Client: What is the starting design, and how does it sit?

Consultant: It is a nanobody against a bacterial endonuclease/exonuclease/phosphatase domain-containing protein. The structures here are models, so every effect on binding is a prediction too.

Client: Here are the sequences, each numbered sequentially along its chain.

Target: MKDKEIPTLIGGDFNIIPEDKDCYNPKAWEGDALFRPESINLWRSMLNIGYSDAFRIHNNRAAQFTFWDYQGGAWQKDHGIRIDHFLLSPEIADRMKSCTIDRAPRDKEKASDHTPIILEIHD

Starting nanobody: QVQLQESGGGLVQAGGSLRLSCAASGSDSRVILNGWYRQAPGKQRELLASISELGRTDYADSVKDRFTISRDNAKNTVYLQINSLKPEDTAVYYCNSLNLNGYYRLLLYWGQGTQVTVSS

Here is the predicted structure of the unmutated complex.
Amino acid sequence: MKDKEIPTLIGGDFNIIPEDKDCYNPKAWEGDALFRPESINLWRSMLNIGYSDAFRIHNNRAAQFTFWDYQGGAWQKDHGIRIDHFLLSPEIADRMKSCTIDRAPRDKEKASDHTPIILEIHD
Amino acid sequence: QVQLQESGGGLVQAGGSLRLSCAASGSDSRVILNGWYRQAPGKQRELLASISELGRTDYADSVKDRFTISRDNAKNTVYLQINSLKPEDTAVYYCNSLNLNGYYRLLLYWGQGTQVTVSS
């Protein structure tokens, strides 16, 4: 029962790959802590109590990544995973305008191995 | 830091009931979600029930008609009432707490577990 809400926005590196389409090769990550059933169950529990995955509100496409390892040419091969998220309580989710992944900074010299995820909401 | 201690496990005959407790102590972090899990020997840890800070509950299909999660905020304790127990419910039961700290980072804490053994 969800009669009240404490409006909450939680963002950052969750270190959780929520589903197969958030990973370039799910078999390569099988058993990894970021892809273990325990992590996915926790993520699903947050959704089941009313939080929304901001990025997935408007975008259900595969291969939308926020992290590429520095090694093995992962960036050039698009061998990425989506582990940076915004979880939004219902009132915040209702005010969401957009949630996008900005790949451009990752392509630069000395870039972070993560790229920004950007959330825009109504006041 | 938050520390979690489970209690209330033990040996019980099939058809019986137990009330598991998960007492939290430590820091003043905001609790977002509490959960109960179990792990039988040789199996993966499985989520049984969760309760949000506002009291919304969710249950695994396998237990939703027999198990009830609840919380007493005054005692900082989360409970799992486990009824109509079967031998296949034999496992170590763990609680966890997902907290939001003052820097808006999620922190996950686990208890050490309590053994439940259901005899036929």

Consultant: The nanobody's Ile32, Leu33, Ser52, Leu98 and Leu108 cover a helical patch formed by target Leu42, Ser45, Met46 and Ile49, while its Arg56 and Asp58 hydrogen-bond to target Asn48. Its Arg30, Glu53 and Leu54 gather around Ile6 in a target loop. From CDR3, Leu100 and Leu106 reach Ile10 on a target strand.

Client: What happens with S52V+L100I in the nanobody?

Consultant: That design is far less likely to bind, by the model. Ser52 in CDR2 rests against target Ile49 and Leu100 against Ile10, but the variant has no reliable pose. Both replacements branch close to the backbone, which may crowd these sites.

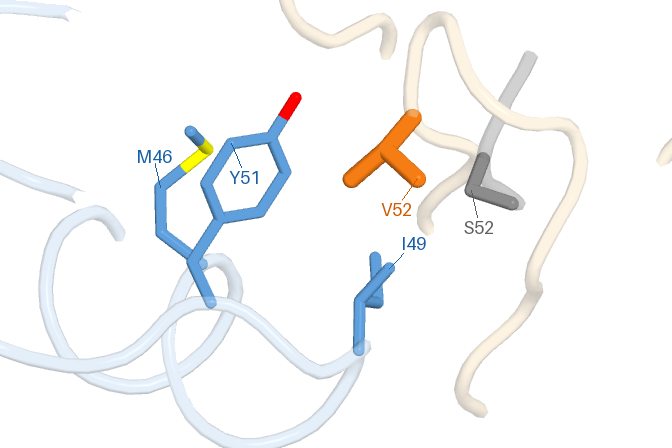
S52V near target Met46, Ile49 and Tyr51, with the old side chain gray, the new one orange and target residues blue. Each close-up shows one of several predicted models, with close polar atoms joined by dashes; the text counts only contacts that most of the models share.

Client: And D58H+R105K?

Consultant: Predicted binding is about the same, so the starting design remains the current lead. His58 in CDR2 keeps the hydrogen bond to target Asn48 and also leans on it, while Arg56 loses its bond to that residue's backbone, perhaps an even trade. Neither arginine nor lysine at 105 steadily touches the target.

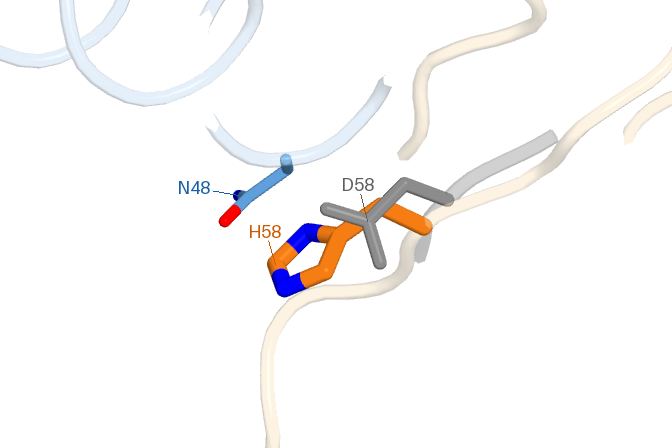
D58H beside target Asn48.

Client: How does R30Y+S50L+L98I fare?

Consultant: It is predicted to bind far worse. Arg30 in CDR1 normally contacts target Ile6 and hydrogen-bonds to Thr8, Ser50 grazes Ile49, and Leu98 covers Leu42 and Met46. With no dependable pose for the variant, the loss cannot be assigned to any one substitution.

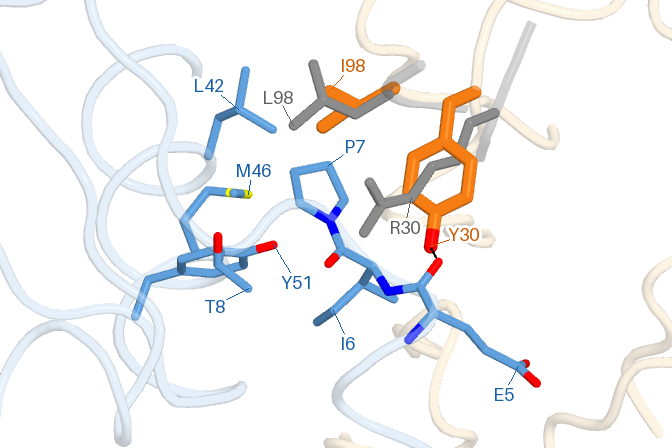
R30Y and L98I with target Ile6, Thr8, Leu42 and Met46.

Client: What about I32F+L54F?

Consultant: Expect a large reduction in affinity. Ile32 lies against target Met46, and Leu54 against Glu5 and Ile6. Phenylalanine keeps both positions hydrophobic, but rigid rings may not fit there, and the model finds no convincing placement.

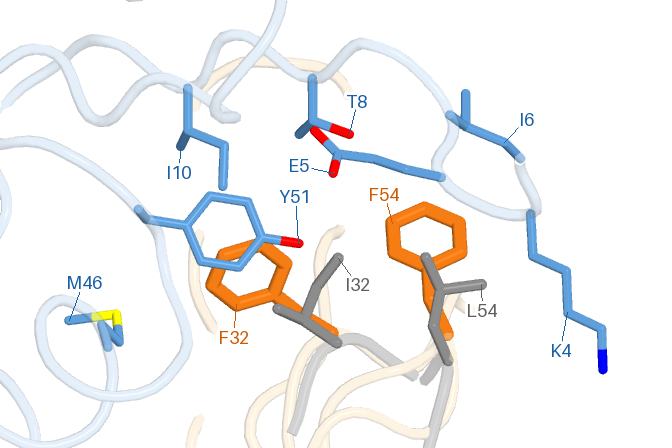
I32F and L54F near target Glu5, Ile6 and Met46.

Client: And R30S+L54Y?

Consultant: This pair is also predicted to bind much worse, with no trustworthy pose. Serine probably cannot span Arg30's reach to target Ile6 and Thr8, and tyrosine again puts a ring beside the loop. Either could be responsible.

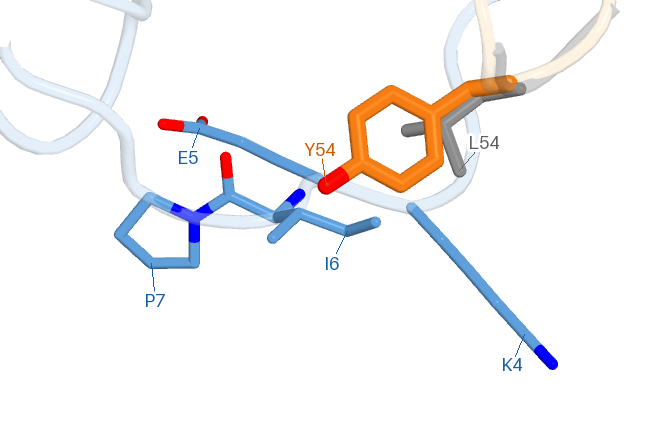
L54Y near target Glu5 and Ile6, with the variant laid onto the earlier design's pose.

Client: What does L33S+D58N do?

Consultant: By the model, it makes binding far less likely. Leu33 in CDR1 covers target Ser45 and Ile49, and serine removes most of that hydrophobic bulk. Asparagine could in principle keep Asp58's bond to Asn48, so I suspect position 33, though no reliable pose is available to check.

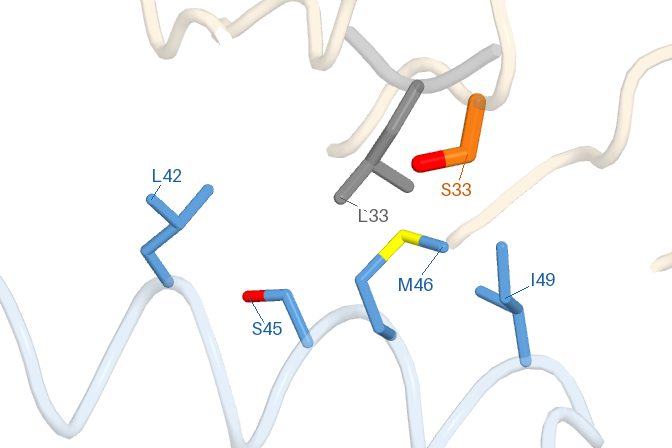
L33S facing target Leu42, Ser45, Met46 and Ile49.

Client: How about L33M+L100N?

Consultant: It is expected to reduce affinity sharply, and the complex is too uncertain to read. Methionine keeps a hydrophobic side chain for target Ser45 and Ile49, whereas asparagine offers a polar amide where Leu100 meets Ile10. The latter looks the poorer chemical match.

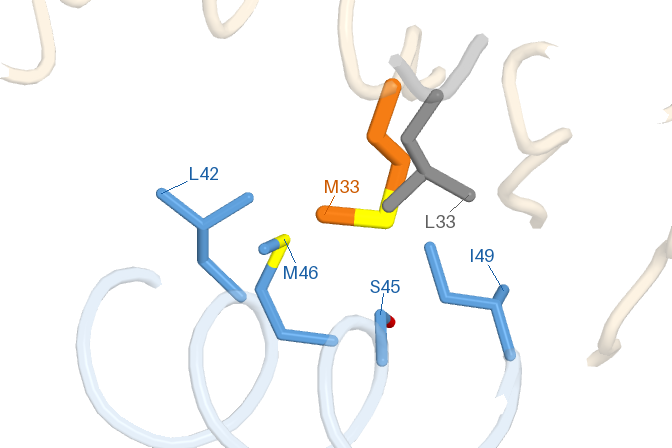
L33M near target Ser45, Met46 and Ile49.

Client: What comes of T57V+L108D?

Consultant: This design is predicted to bind better and becomes the current lead. Position 57 in CDR2 has no steady target contact either way. Asp108 in CDR3 only brushes target Leu42, which Leu108 lies against, and Asp58 loses its bond to Asn48. The contacts do not explain the gain.

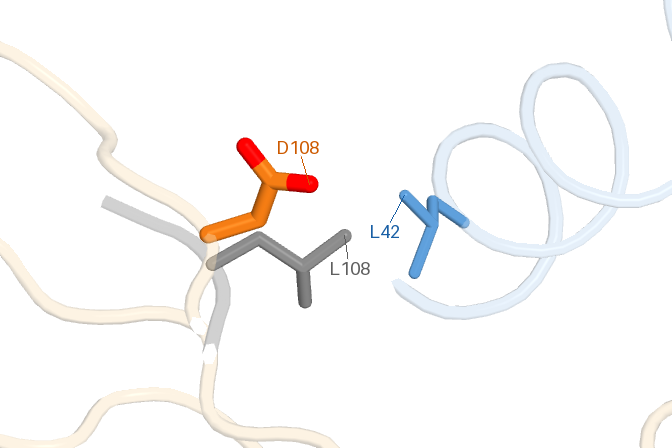
L108D beside target Leu42.

Client: On that background, what about L33I+L54D?

Consultant: The model rates it far less likely to bind and gives no clear pose. Isoleucine moves the branch point of the side chain facing target Ser45 and Ile49, and aspartate puts a charge where Leu54 meets hydrophobic Ile6. Both are plausible liabilities.

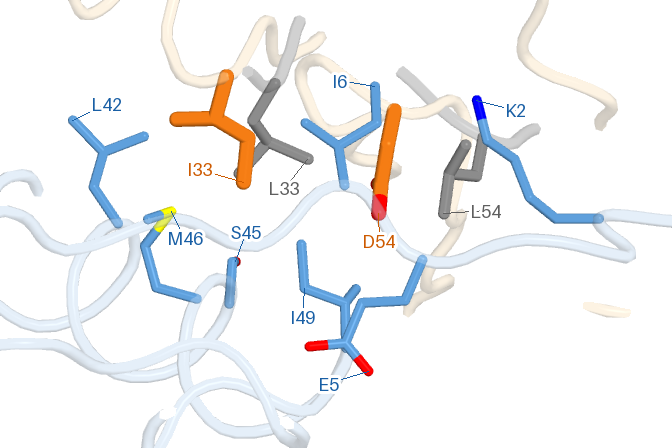
L33I and L54D near target Ile6, Ser45 and Ile49.

Client: And L33M+L100M?

Consultant: These substitutions are expected to enhance affinity, and both carry forward. Met33 keeps target Ile49 and trades Ser45 for Met46, while Met100 keeps Ile10 and adds Thr8. The nanobody's Arg45 gains a salt bridge to target Glu38, and its Ser50 and Asp58 hydrogen-bond to Ser45. However, Ile32 and Leu98 lose their packing on Met46, and Leu106 leaves Phe14.

Flexible methionines may let the surfaces settle together. L33M also appears in the much poorer L100N design, which points toward asparagine as the problem there, although the backgrounds differ.

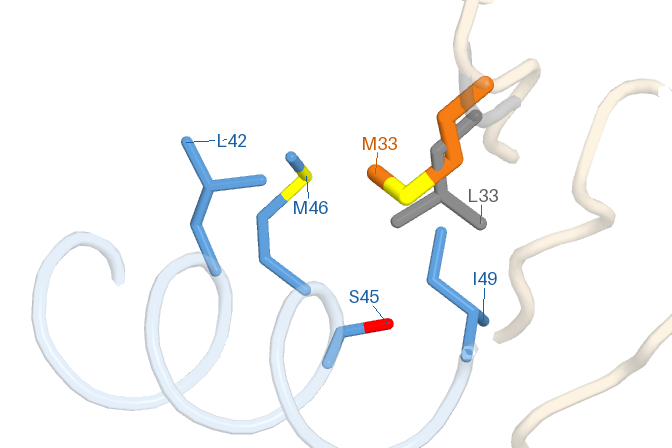
L33M among target Leu42, Ser45, Met46 and Ile49.

Client: What is the prediction for M100W+Y103M?

Consultant: Far worse binding than the current lead, with no credible pose. Tyr103 has no steady target contact, so the likelier cause is tryptophan being too bulky for Met100's place against target Thr8 and Ile10.

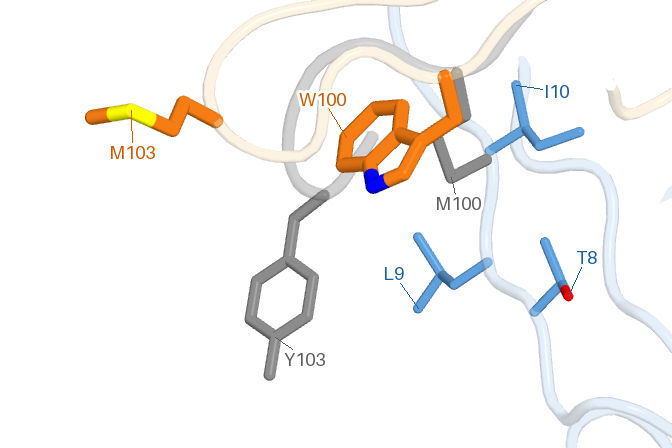
M100W and Y103M near target Thr8, Leu9 and Ile10, with the variant laid onto the earlier design's pose.

Client: How does L98W+N101D+Y104A compare?

Consultant: It is far more likely to bind, by the model, and takes over as the current lead. Leu98 by now only skims target Leu42 and Met46, whereas Trp98 nestles against both, plus Ile16, Ser39 and Trp43. Tyr104's contact with target Leu9 and backbone bond to Gly11 give way to a backbone bond from Ala104 to Asp13. Position 101 still makes no steady contact.

The pose shifts as well. Ile32 moves from target Tyr51 to Ile10, Met33 adds Leu42 and Ser45, and the Arg30 bond to Thr8 and Arg45 salt bridge disappear. A large ring filling a mostly hydrophobic pocket is an appealing explanation, but these CDR3 substitutions arrive together, so none can claim the credit alone.

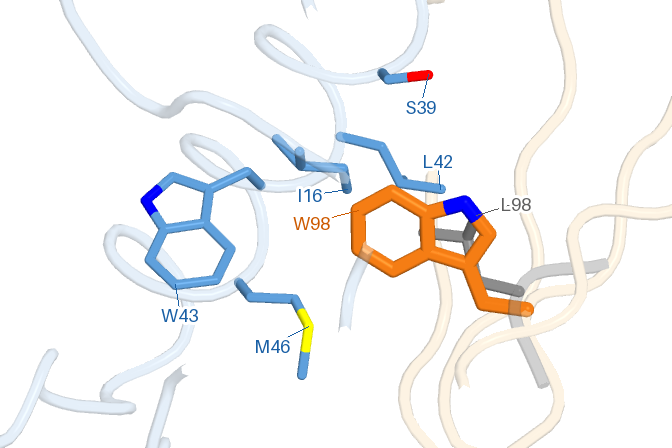
L98W among target Ile16, Ser39, Leu42, Trp43 and Met46, with the old binder laid onto the new pose.

Client: What about L54V+D58G+G102S?

Consultant: Affinity is expected to fall substantially. Val54 still touches target Ile6, but Gly58 loses aspartate's hydrogen bonds to Ser45 and Asn48 and hardly reaches Ile49. Position 102 has no steady contact before or after. Glu53 gains target Thr8, yet Met33 leaves Ser45 and framework Tyr37 lets go of Glu38, suggesting a looser hold on the helix.

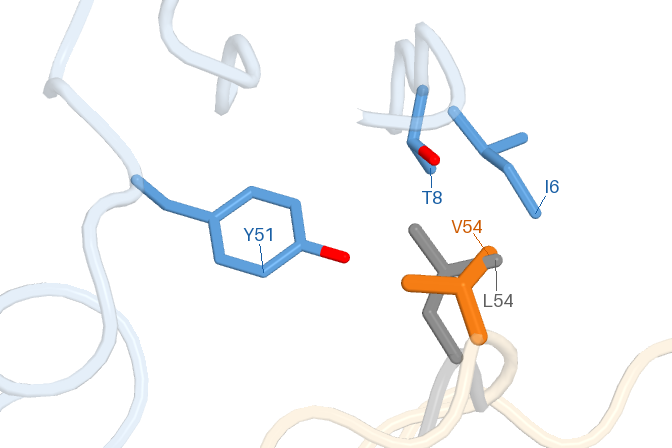
L54V near target Ile6, Thr8 and Tyr51.

Client: And R56I+L106W?

Consultant: That design is predicted to bind far worse. Ile56 keeps the contact with target Ile49 but cannot form Arg56's salt bridge to Glu5. Trp106, like leucine, touches Phe14 and bonds backbone to backbone with Asp13. Ile32 gains target Met46, while Trp98 loses Ser39. The missing salt bridge is a likely cost, though the added bulk at 106 may matter too.

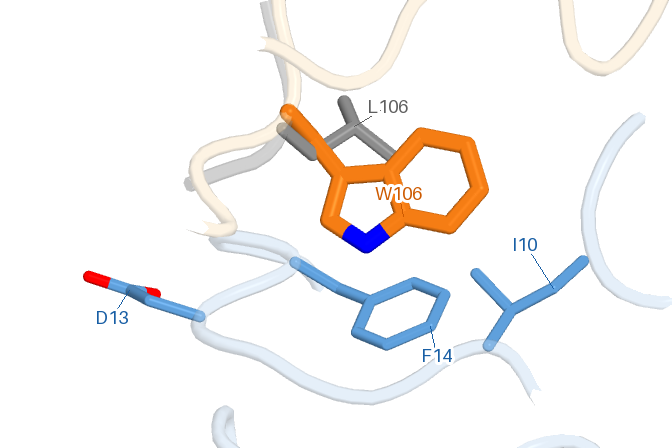
L106W beside target Ile10, Asp13 and Phe14.

Client: What does L54V+D58G do by itself?

Consultant: It too is far less likely to bind, by the model, so G102S is not needed for the drop. Val54 again keeps target Ile6, and Gly58 gives up the bonds to Ser45 and Asn48. In the framework, Tyr37 loses its bond to target Glu38, Arg45 its contact with Glu38, and Leu47 its contact with Leu42. I suspect the glycine, but the shorter valine is not cleared.

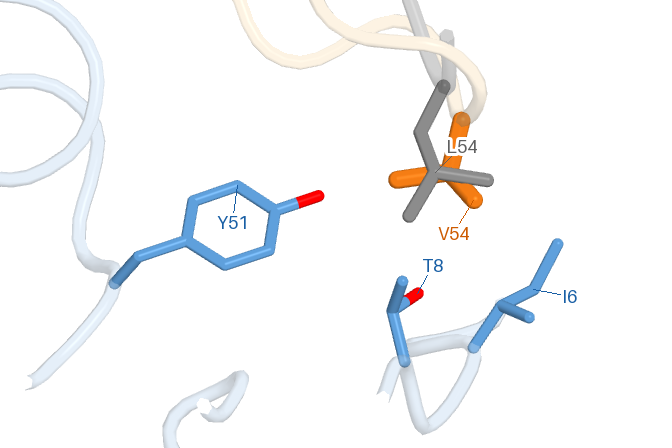
L54V with target Ile6, Thr8 and Tyr51.

Client: Which design is best overall?

Consultant: The one carrying L33M+T57V+L98W+L100M+N101D+Y104A+L108D. It is predicted to bind far better than the start, and the model is confident in its interface.

Final nanobody: QVQLQESGGGLVQAGGSLRLSCAASGSDSRVIMNGWYRQAPGKQRELLASISELGRVDYADSVKDRFTISRDNAKNTVYLQINSLKPEDTAVYYCNSWNMDGYARLLDYWGQGTQVTVSS

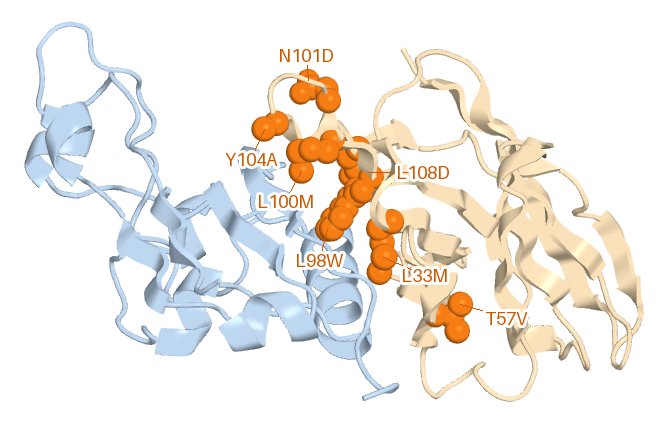
The final complex, with the target pale blue, the binder pale orange and side chains that differ from the start as orange spheres.

Client: So what does this target want from a binder?

Consultant: The predictions favor hydrophobic coverage of the target helix, with tryptophan at nanobody position 98 in the pocket around Leu42, Trp43 and Met46, and flexible methionine at 33 reaching along to Ile49. Framework Tyr37, Arg45 and Trp110 meet target Glu38, and Leu47 covers Asn41 and Leu42.

They also favor polar partners alongside: Ser50 for target Ser45, Asp58 for Ser45 and Asn48, and Arg56 for Glu5. Medium-sized hydrophobic side chains suit the rest, with Leu54 on target Ile6, Ile32 on Ile10, and Met100 and Leu106 on Phe14. The backbone at 104 and 106 pairs with target Asp13.

The models disfavor designs that replace Leu54, put serine or isoleucine at 33, put isoleucine, asparagine or tryptophan at 100, or strip the polar groups from 56 or 58. Aromatic rings at 30, 32 and 106 also occur only in poorer designs. All of these come in combination with other substitutions, so each warning is an inference.